Client: How does a small helical binder hold a mostly looped surface that mixes positive charges, exposed backbone and nonpolar patches? My target is a Rieske domain-containing protein.

Target sequence: MAEFVKVCKVSDIPQGTGKCVEVAGKAVALFRVDGDIHAIKNLCPHQGGPLADGMMDGKEVLCPWHEWRFDVVSGNSSSVPRARVRTYNVKVEGEDVLLDPE

Starting minibinder, 63 residues: MTEMERLRERMLANLYIIVEENPEVPLTERLLRIFLSAVEDLEPDMTDAEIRTYVEAFVESWK

Computed backbone of the complex, before any changes:
Amino acid sequence: MAEFVKVCKVSDIPQGTGKCVEVAGKAVALFRVDGDIHAIKNLCPHQGGPLADGMMDGKEVLCPWHEWRFDVVSGNSSSVPRARVRTYNVKVEGEDVLLDPE
Amino acid sequence: MTEMERLRERMLANLYIIVEENPEVPLTERLLRIFLSAVEDLEPDMTDAEIRTYVEAFVESWK
Repeated sequence: MAEFVKVCKVSDIPQGTGKCVEVAGKAVALFRVDGDIHAIKNLCPHQGGPLADGMMDGKEVLCPWHEWRFDVVSGNSSSVPRARVRTYNVKVEGEDVLLDPE
Repeated sequence: MTEMERLRERMLANLYIIVEENPEVPLTERLLRIFLSAVEDLEPDMTDAEIRTYVEAFVESWK
């Protein structure tokens, strides 16, 4: 059932912000945290701001439009109770980043 | 009706009430699309108070 799709290379993902990739019609934001790569929905639930363009503060990304904060590992917001974005399963094979869009 | 469908209905009911109370925030197709997309990611066990807090924060951010 899980089908991992190559979406970018590890080197394509910057430090301190993220990278947006498109897979199966979905925009997904990729981030580096503590040597691992994590993936969350790119669309901020606030006004749809692109989370991949946000700055990282530890494991949280700040939405670039209104600075709502999301933990990129869990998808949960520290800014608004119960707000969250879905996460995606990611794996690295060699230099390749693979994403399961389901 | 699933738990998520029930949550969606409760969230929308609150959205309509709070938008009506804040006429400077029009209920546009873009606002509704973003709101509904956001709801799909939420956990369905939110309390009424948590829903109200979320929708108030959402509407406040569109001012």

Consultant: Polar groups that give up water need new partners, while nonpolar patches need a close fit. The starting binder meets this surface with its second and third helices and adjoining loops. All structures and binding effects here are computed, not measured. Each design is compared with the parent, meaning the best design so far.

Client: What do D41H and F58Y do to the strength of the complex?

Consultant: They are predicted to weaken it greatly. In the parent, D41 forms a salt bridge with target K41 and hydrogen-bonds to target R84 and R86, while F58 only grazes target P45 and H46. The variant has no reliable pose, so lost charge pairing is only a plausible cause.

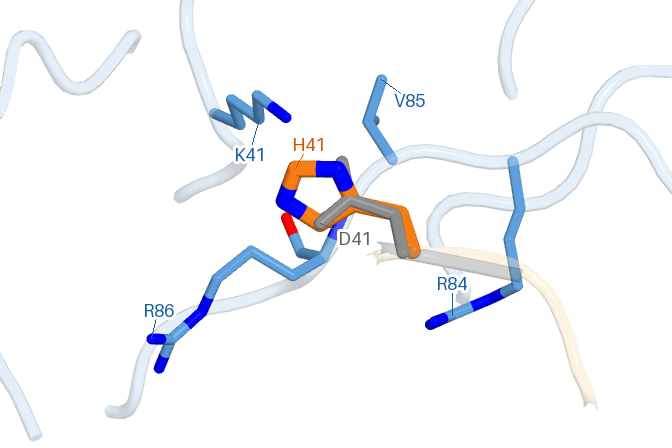
D41H laid onto the parent's pose near target K41, R84, V85 and R86, with the old side chain gray, the new one orange and target residues blue. Throughout, dashed lines are the polar contacts of just the one model drawn; the text counts only contacts that most of the models share.

Client: Is the effect of S37D with M46L on affinity positive, negative, or null?

Consultant: Negative, by prediction. The parent's S37 hydrogen-bonds to target K41, and its M46 rests against target R82. This design cannot be placed with confidence, so the contacts do not reveal which substitution hurts.

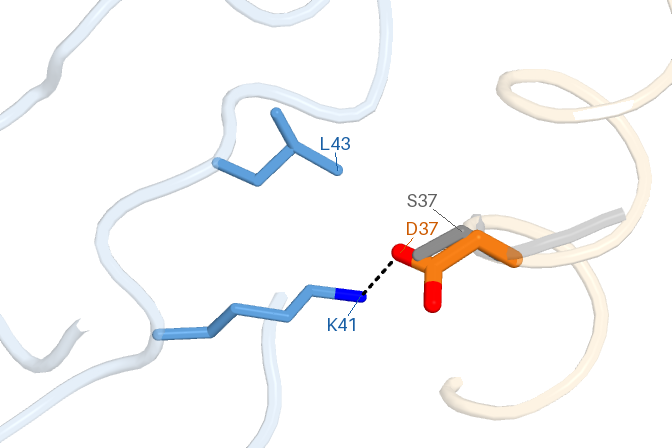
S37D beside target K41 and L43.

Client: Would the S37E and S61A variant be a stronger or a weaker candidate?

Consultant: Neither; its modelled binding seems equivalent. E37 gains a salt bridge with target K41 and touches target L43. A61 stays against target H46 but loses serine's hydrogen bonding to it. Gain and loss may cancel, and the parent stays.

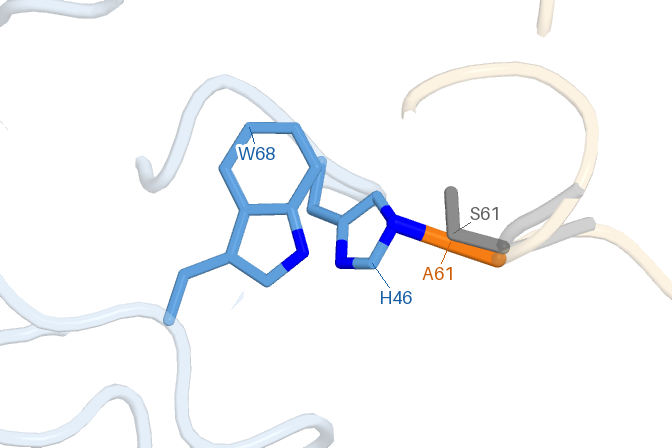
S61A beside target H46 and W68.

Client: In which direction do S37G and D45S shift affinity?

Consultant: Downward; affinity is expected to drop. They remove the hydroxyl that bonds to target K41 and an acid that pairs with target R82, and glycine may also loosen the second helix. No dependable pose emerges to separate these possibilities.

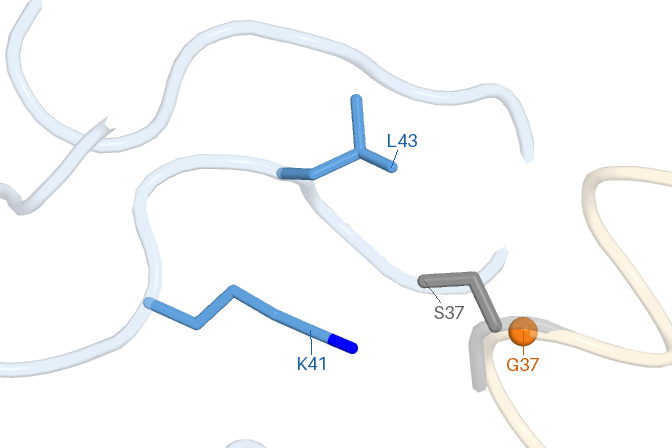
S37G beside target K41 and L43.

Client: Do I34M and A38Y make the association less stable?

Consultant: Yes, the computed association becomes less stable. Binder position 34 shifts from target Q47 to G48, and position 38 from target P45 to L43. Despite some new packing elsewhere, binder S61 and W62 lose hydrogen bonds. Tyrosine may be too bulky for alanine's place, though its effect is not isolated.

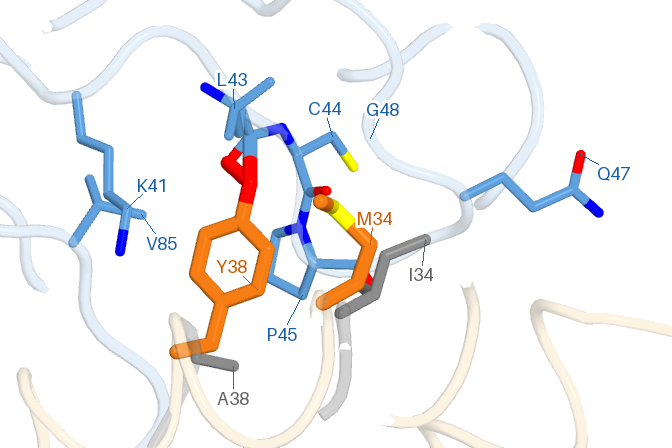
A38Y and I34M among target K41, L43, P45, Q47 and G48.

Client: Do L42Y and D45Y improve binding?

Consultant: No, predicted binding is far worse. In the parent's loop, L42 lies against target A83 and D45 pairs with target R82. The tyrosines add bulk and remove a charge, either of which could matter, but their placement is uncertain.

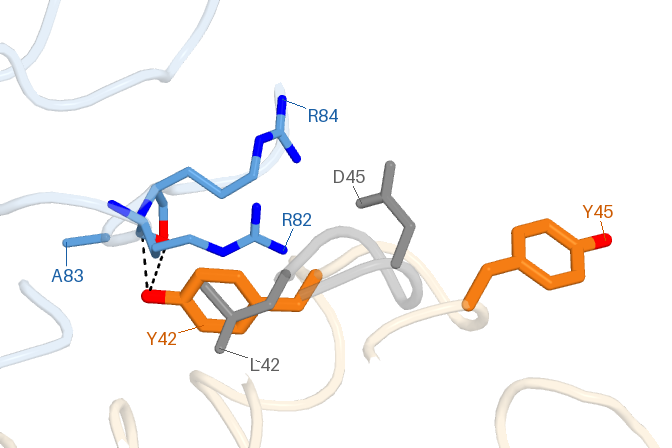
L42Y and D45Y near target R82, A83 and R84.

Client: What do L31R and S37D do to the strength of the complex?

Consultant: They strengthen it in the prediction, and both pass into the new parent. D37 adds a salt bridge with target K41 where serine offered only hydrogen bonding. R31 brushes target Q47, whereas leucine had no lasting contact. In the third helix, A57 and F58 gain contacts with target W68, H46 and Q47, though binder S61 loses backbone bonds. Since S37D fared worse alongside M46L, its companion substitution evidently matters.

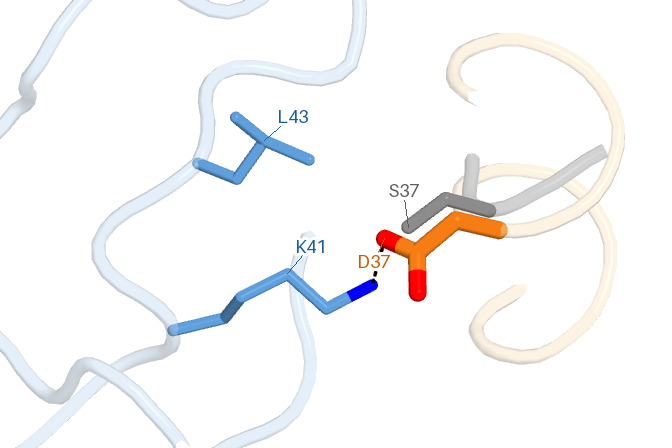
S37D beside target K41 and L43.

Client: Is the effect of R30G with Y54F positive, negative, or null?

Consultant: Strongly negative for predicted affinity. G30 loses arginine's hydrogen bond to the backbone of target Q47, while F54 covers target A83 as tyrosine did. That suggests R30G, which also puts glycine in a helix, but the missing tyrosine hydroxyl could contribute.

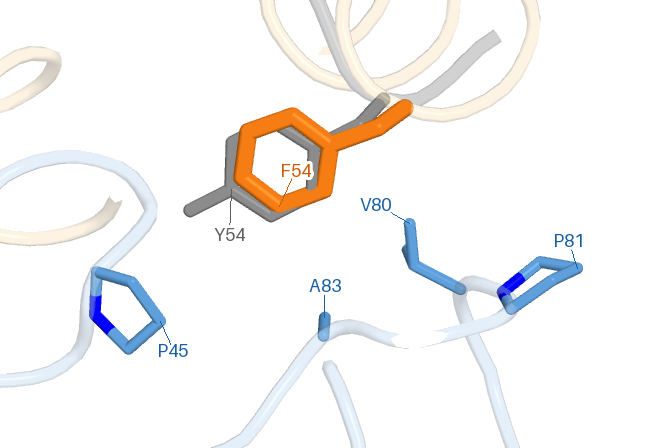
Y54F among target P45, V80, P81 and A83.

Client: Would E43L with D45P make a stronger or a weaker candidate?

Consultant: Weaker, the predictions suggest. Both loop acids give up salt bridges with target R82. Their replacements hydrogen-bond to it through backbone, and the new leucine leans on target R84, but this apparently does not make up for the charge pairing.

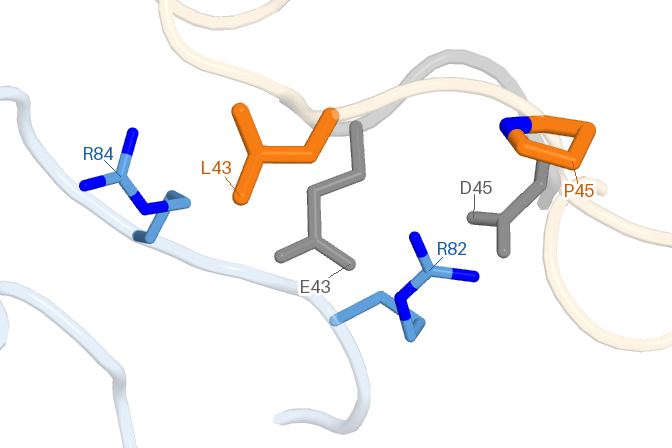
E43L and D45P beside target R82 and R84.

Client: Which way do I17E and W62Y shift affinity?

Consultant: Upward; predicted affinity rises greatly, and both are carried forward. Position 17, in the first helix, has no steady target contact before or after. W62 lay against target Q47 and hydrogen-bonded to it, whereas Y62 merely skims target H66. Meanwhile, binder F58 and E60 gain backbone hydrogen bonds with target H46. The smaller ring may let the binder's tail settle differently, but the direct contacts do not explain so large a gain.

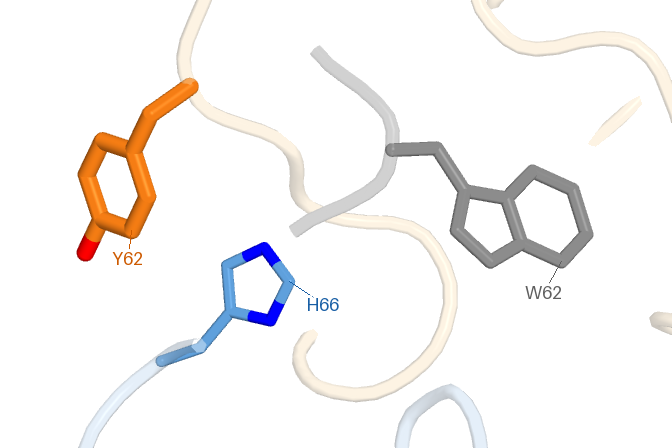
W62Y near target H66, with the old binder laid onto the new pose.

Client: Do A38M and D45Y make the association less stable?

Consultant: Yes, much less stable as modelled. The parent's small A38 fits against target P45, and its D45 pairs with target R82. Crowding and lost charge are reasonable guesses, but the variant has no trustworthy pose.

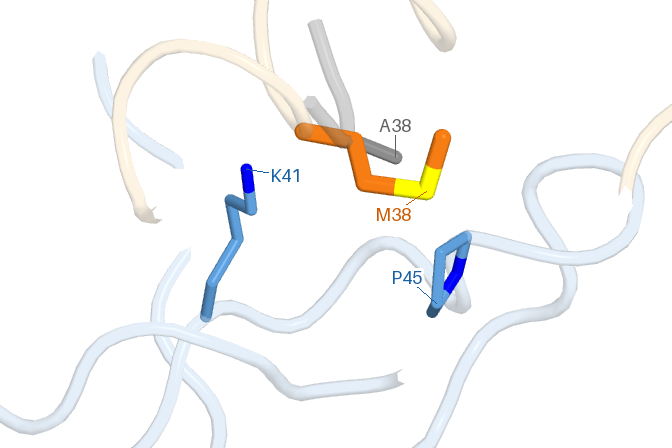
A38M beside target K41 and P45.

Client: Do I18V and P26E improve binding?

Consultant: Yes, predicted binding improves, and this design becomes the parent. Neither position 18 in the first helix nor position 26 in a loop holds the target, before or after. Binder K63 gains packing and a salt bridge with target E67, so the benefit is presumably indirect.

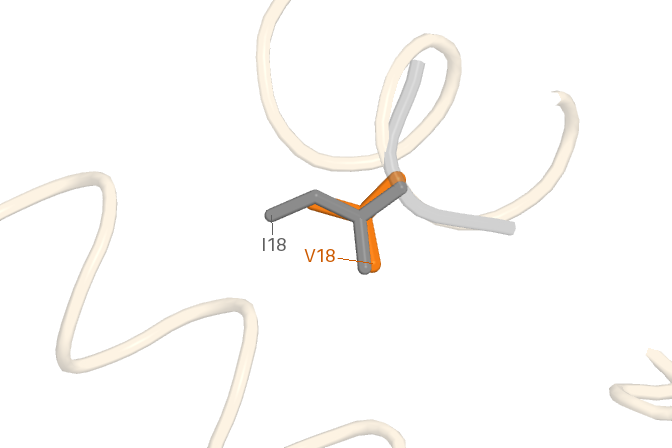
I18V, with no target residue close enough to be drawn.

Client: What do R31M and F58M do to the strength of the complex?

Consultant: They are expected to weaken it sharply. In this parent, R31 rests on target Q47, a contact methionine loses. F58 presses against target H46 and makes a backbone hydrogen bond with it, whereas M58 only grazes that area. Binder E60 also loses its bond to target H46. Either substitution could be responsible.

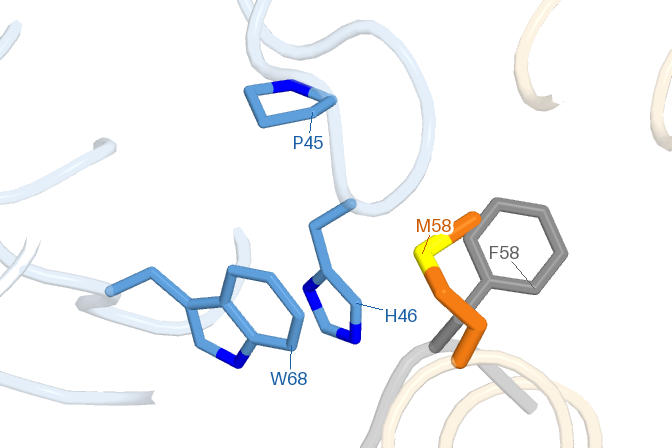
F58M near target P45, H46 and W68.

Client: Is the effect of E43W with S61Y positive, negative, or null?

Consultant: Negative for computed affinity. W43 lies along target R82 and R84 but cannot keep the salt bridge. Y61 trades hydrogen bonds with target Q47 and H66 for packing against the latter, and binder K63 lets go of target E67. Aromatic bulk seems a poor exchange for these polar contacts.

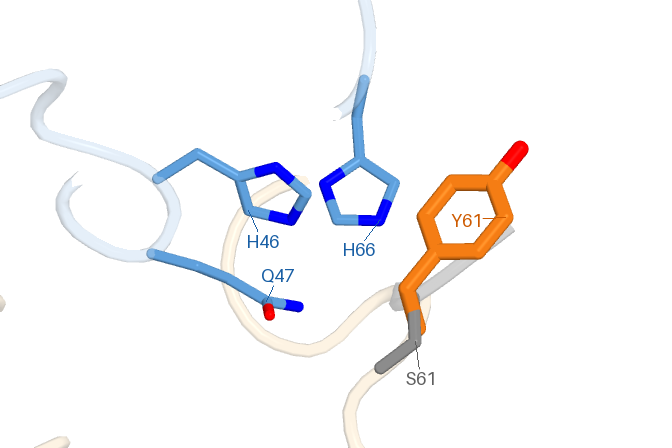
S61Y near target H46, Q47 and H66.

Client: Would R31M with A49K be a stronger or a weaker candidate?

Consultant: Much weaker, by prediction. M31 again loses target Q47, and binder I34, A57 and F58 each give up a contact. Position 49, in the third helix, does not engage the target with either residue. Suspicion falls on R31M, although extra positive charge might also be unwelcome near this basic site.

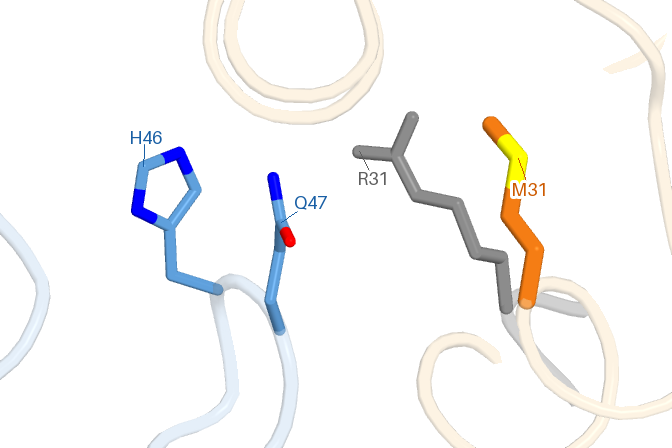
R31M near target H46 and Q47.

Client: In which direction do L42Q and E43W move affinity?

Consultant: Downward; modelled affinity drops steeply. Q42 keeps leucine's contact with target A83 and adds a hydrogen bond to the backbone of target R84. However, W43 forfeits the salt bridge with target R82, and binder D41 loses its bond to the backbone of target R86. The losses apparently outweigh the gains.

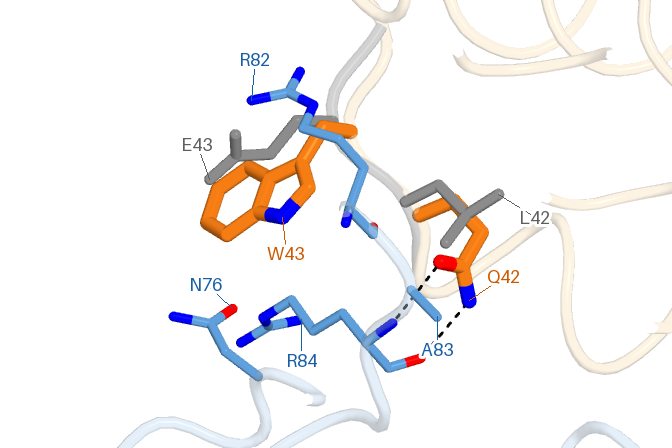
L42Q and E43W near target N76, R82, A83 and R84.

Client: Do R31M and E43P make the association less stable?

Consultant: Yes, it is predicted to be far less stable. M31 no longer holds target Q47, and P43 touches target R82 and R84 without glutamate's charge pairing. Binder F58, E60 and S61 also lose backbone hydrogen bonds with target H46 or H66. The cost cannot be divided between the substitutions.

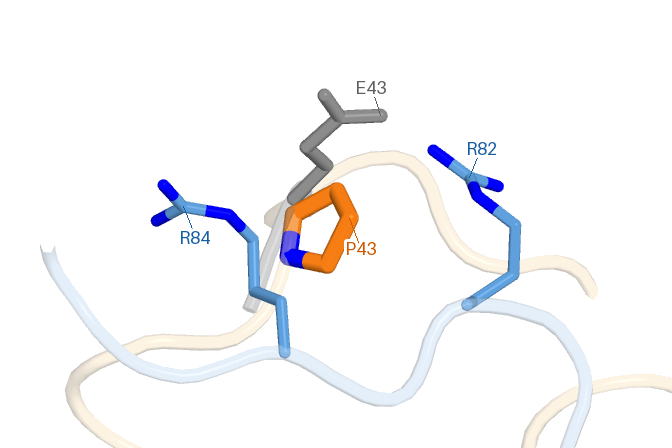
E43P beside target R82 and R84.

Client: Do I34Q and D45K improve binding?

Consultant: No, they make predicted binding far worse. The parent's I34 covers target P45 and Q47, and glutamine makes that spot more polar. K45 puts a positive charge where an acid paired with target R82. Repulsion is plausible, but there is no convincing pose to confirm it.

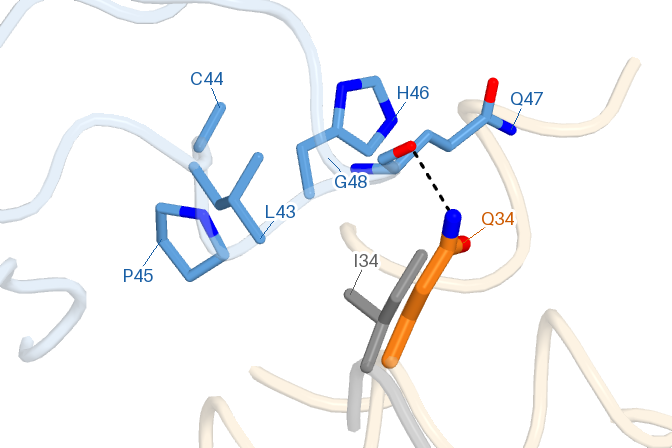
I34Q near target L43, P45, H46, Q47 and G48.

Client: Which design is best overall?

Consultant: The one carrying I17E, I18V, P26E, L31R, S37D and W62Y. It is predicted to bind far better than the start, and its interface is modelled with confidence.

Final sequence: MTEMERLRERMLANLYEVVEENPEVELTERRLRIFLDAVEDLEPDMTDAEIRTYVEAFVESYK

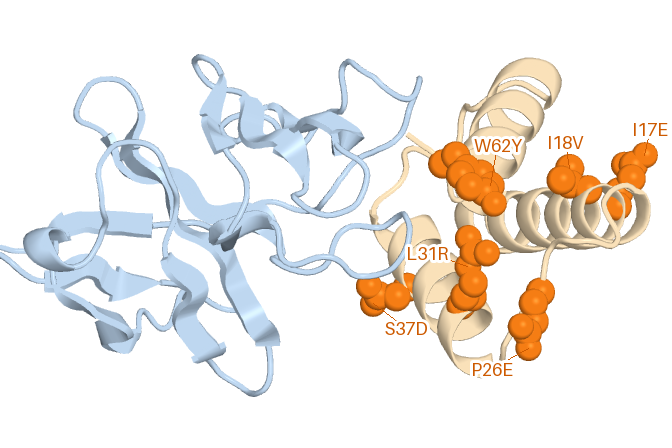
The whole final complex, with the target pale blue, the binder pale orange and side chains that differ from the start as orange spheres.

Client: What does this target want from a binder?

Consultant: The predictions favor acids facing its basic residues: binder D37 and D41 at target K41, and binder E43, D45 and E50 around target R82. They also favor closely fitting nonpolar surfaces, with I34 and a small A38 on target P45, L42 and Y54 on target A83, and A57 against target W68 and V80.

At the target's H46 and Q47 loop, they favor arginines at binder positions 30 and 31, phenylalanine at 58, and a tail that offers backbone hydrogen bonds. That tail has a small residue at 61, tyrosine at 62, and K63 reaching target E67.

Because the substitutions come in pairs, these individual preferences are inferences. On that basis, the predictions favor avoiding bulk at binder position 38, glycine in the second helix, methionine in place of R31, and any removal of the acids at 41, 43 and 45.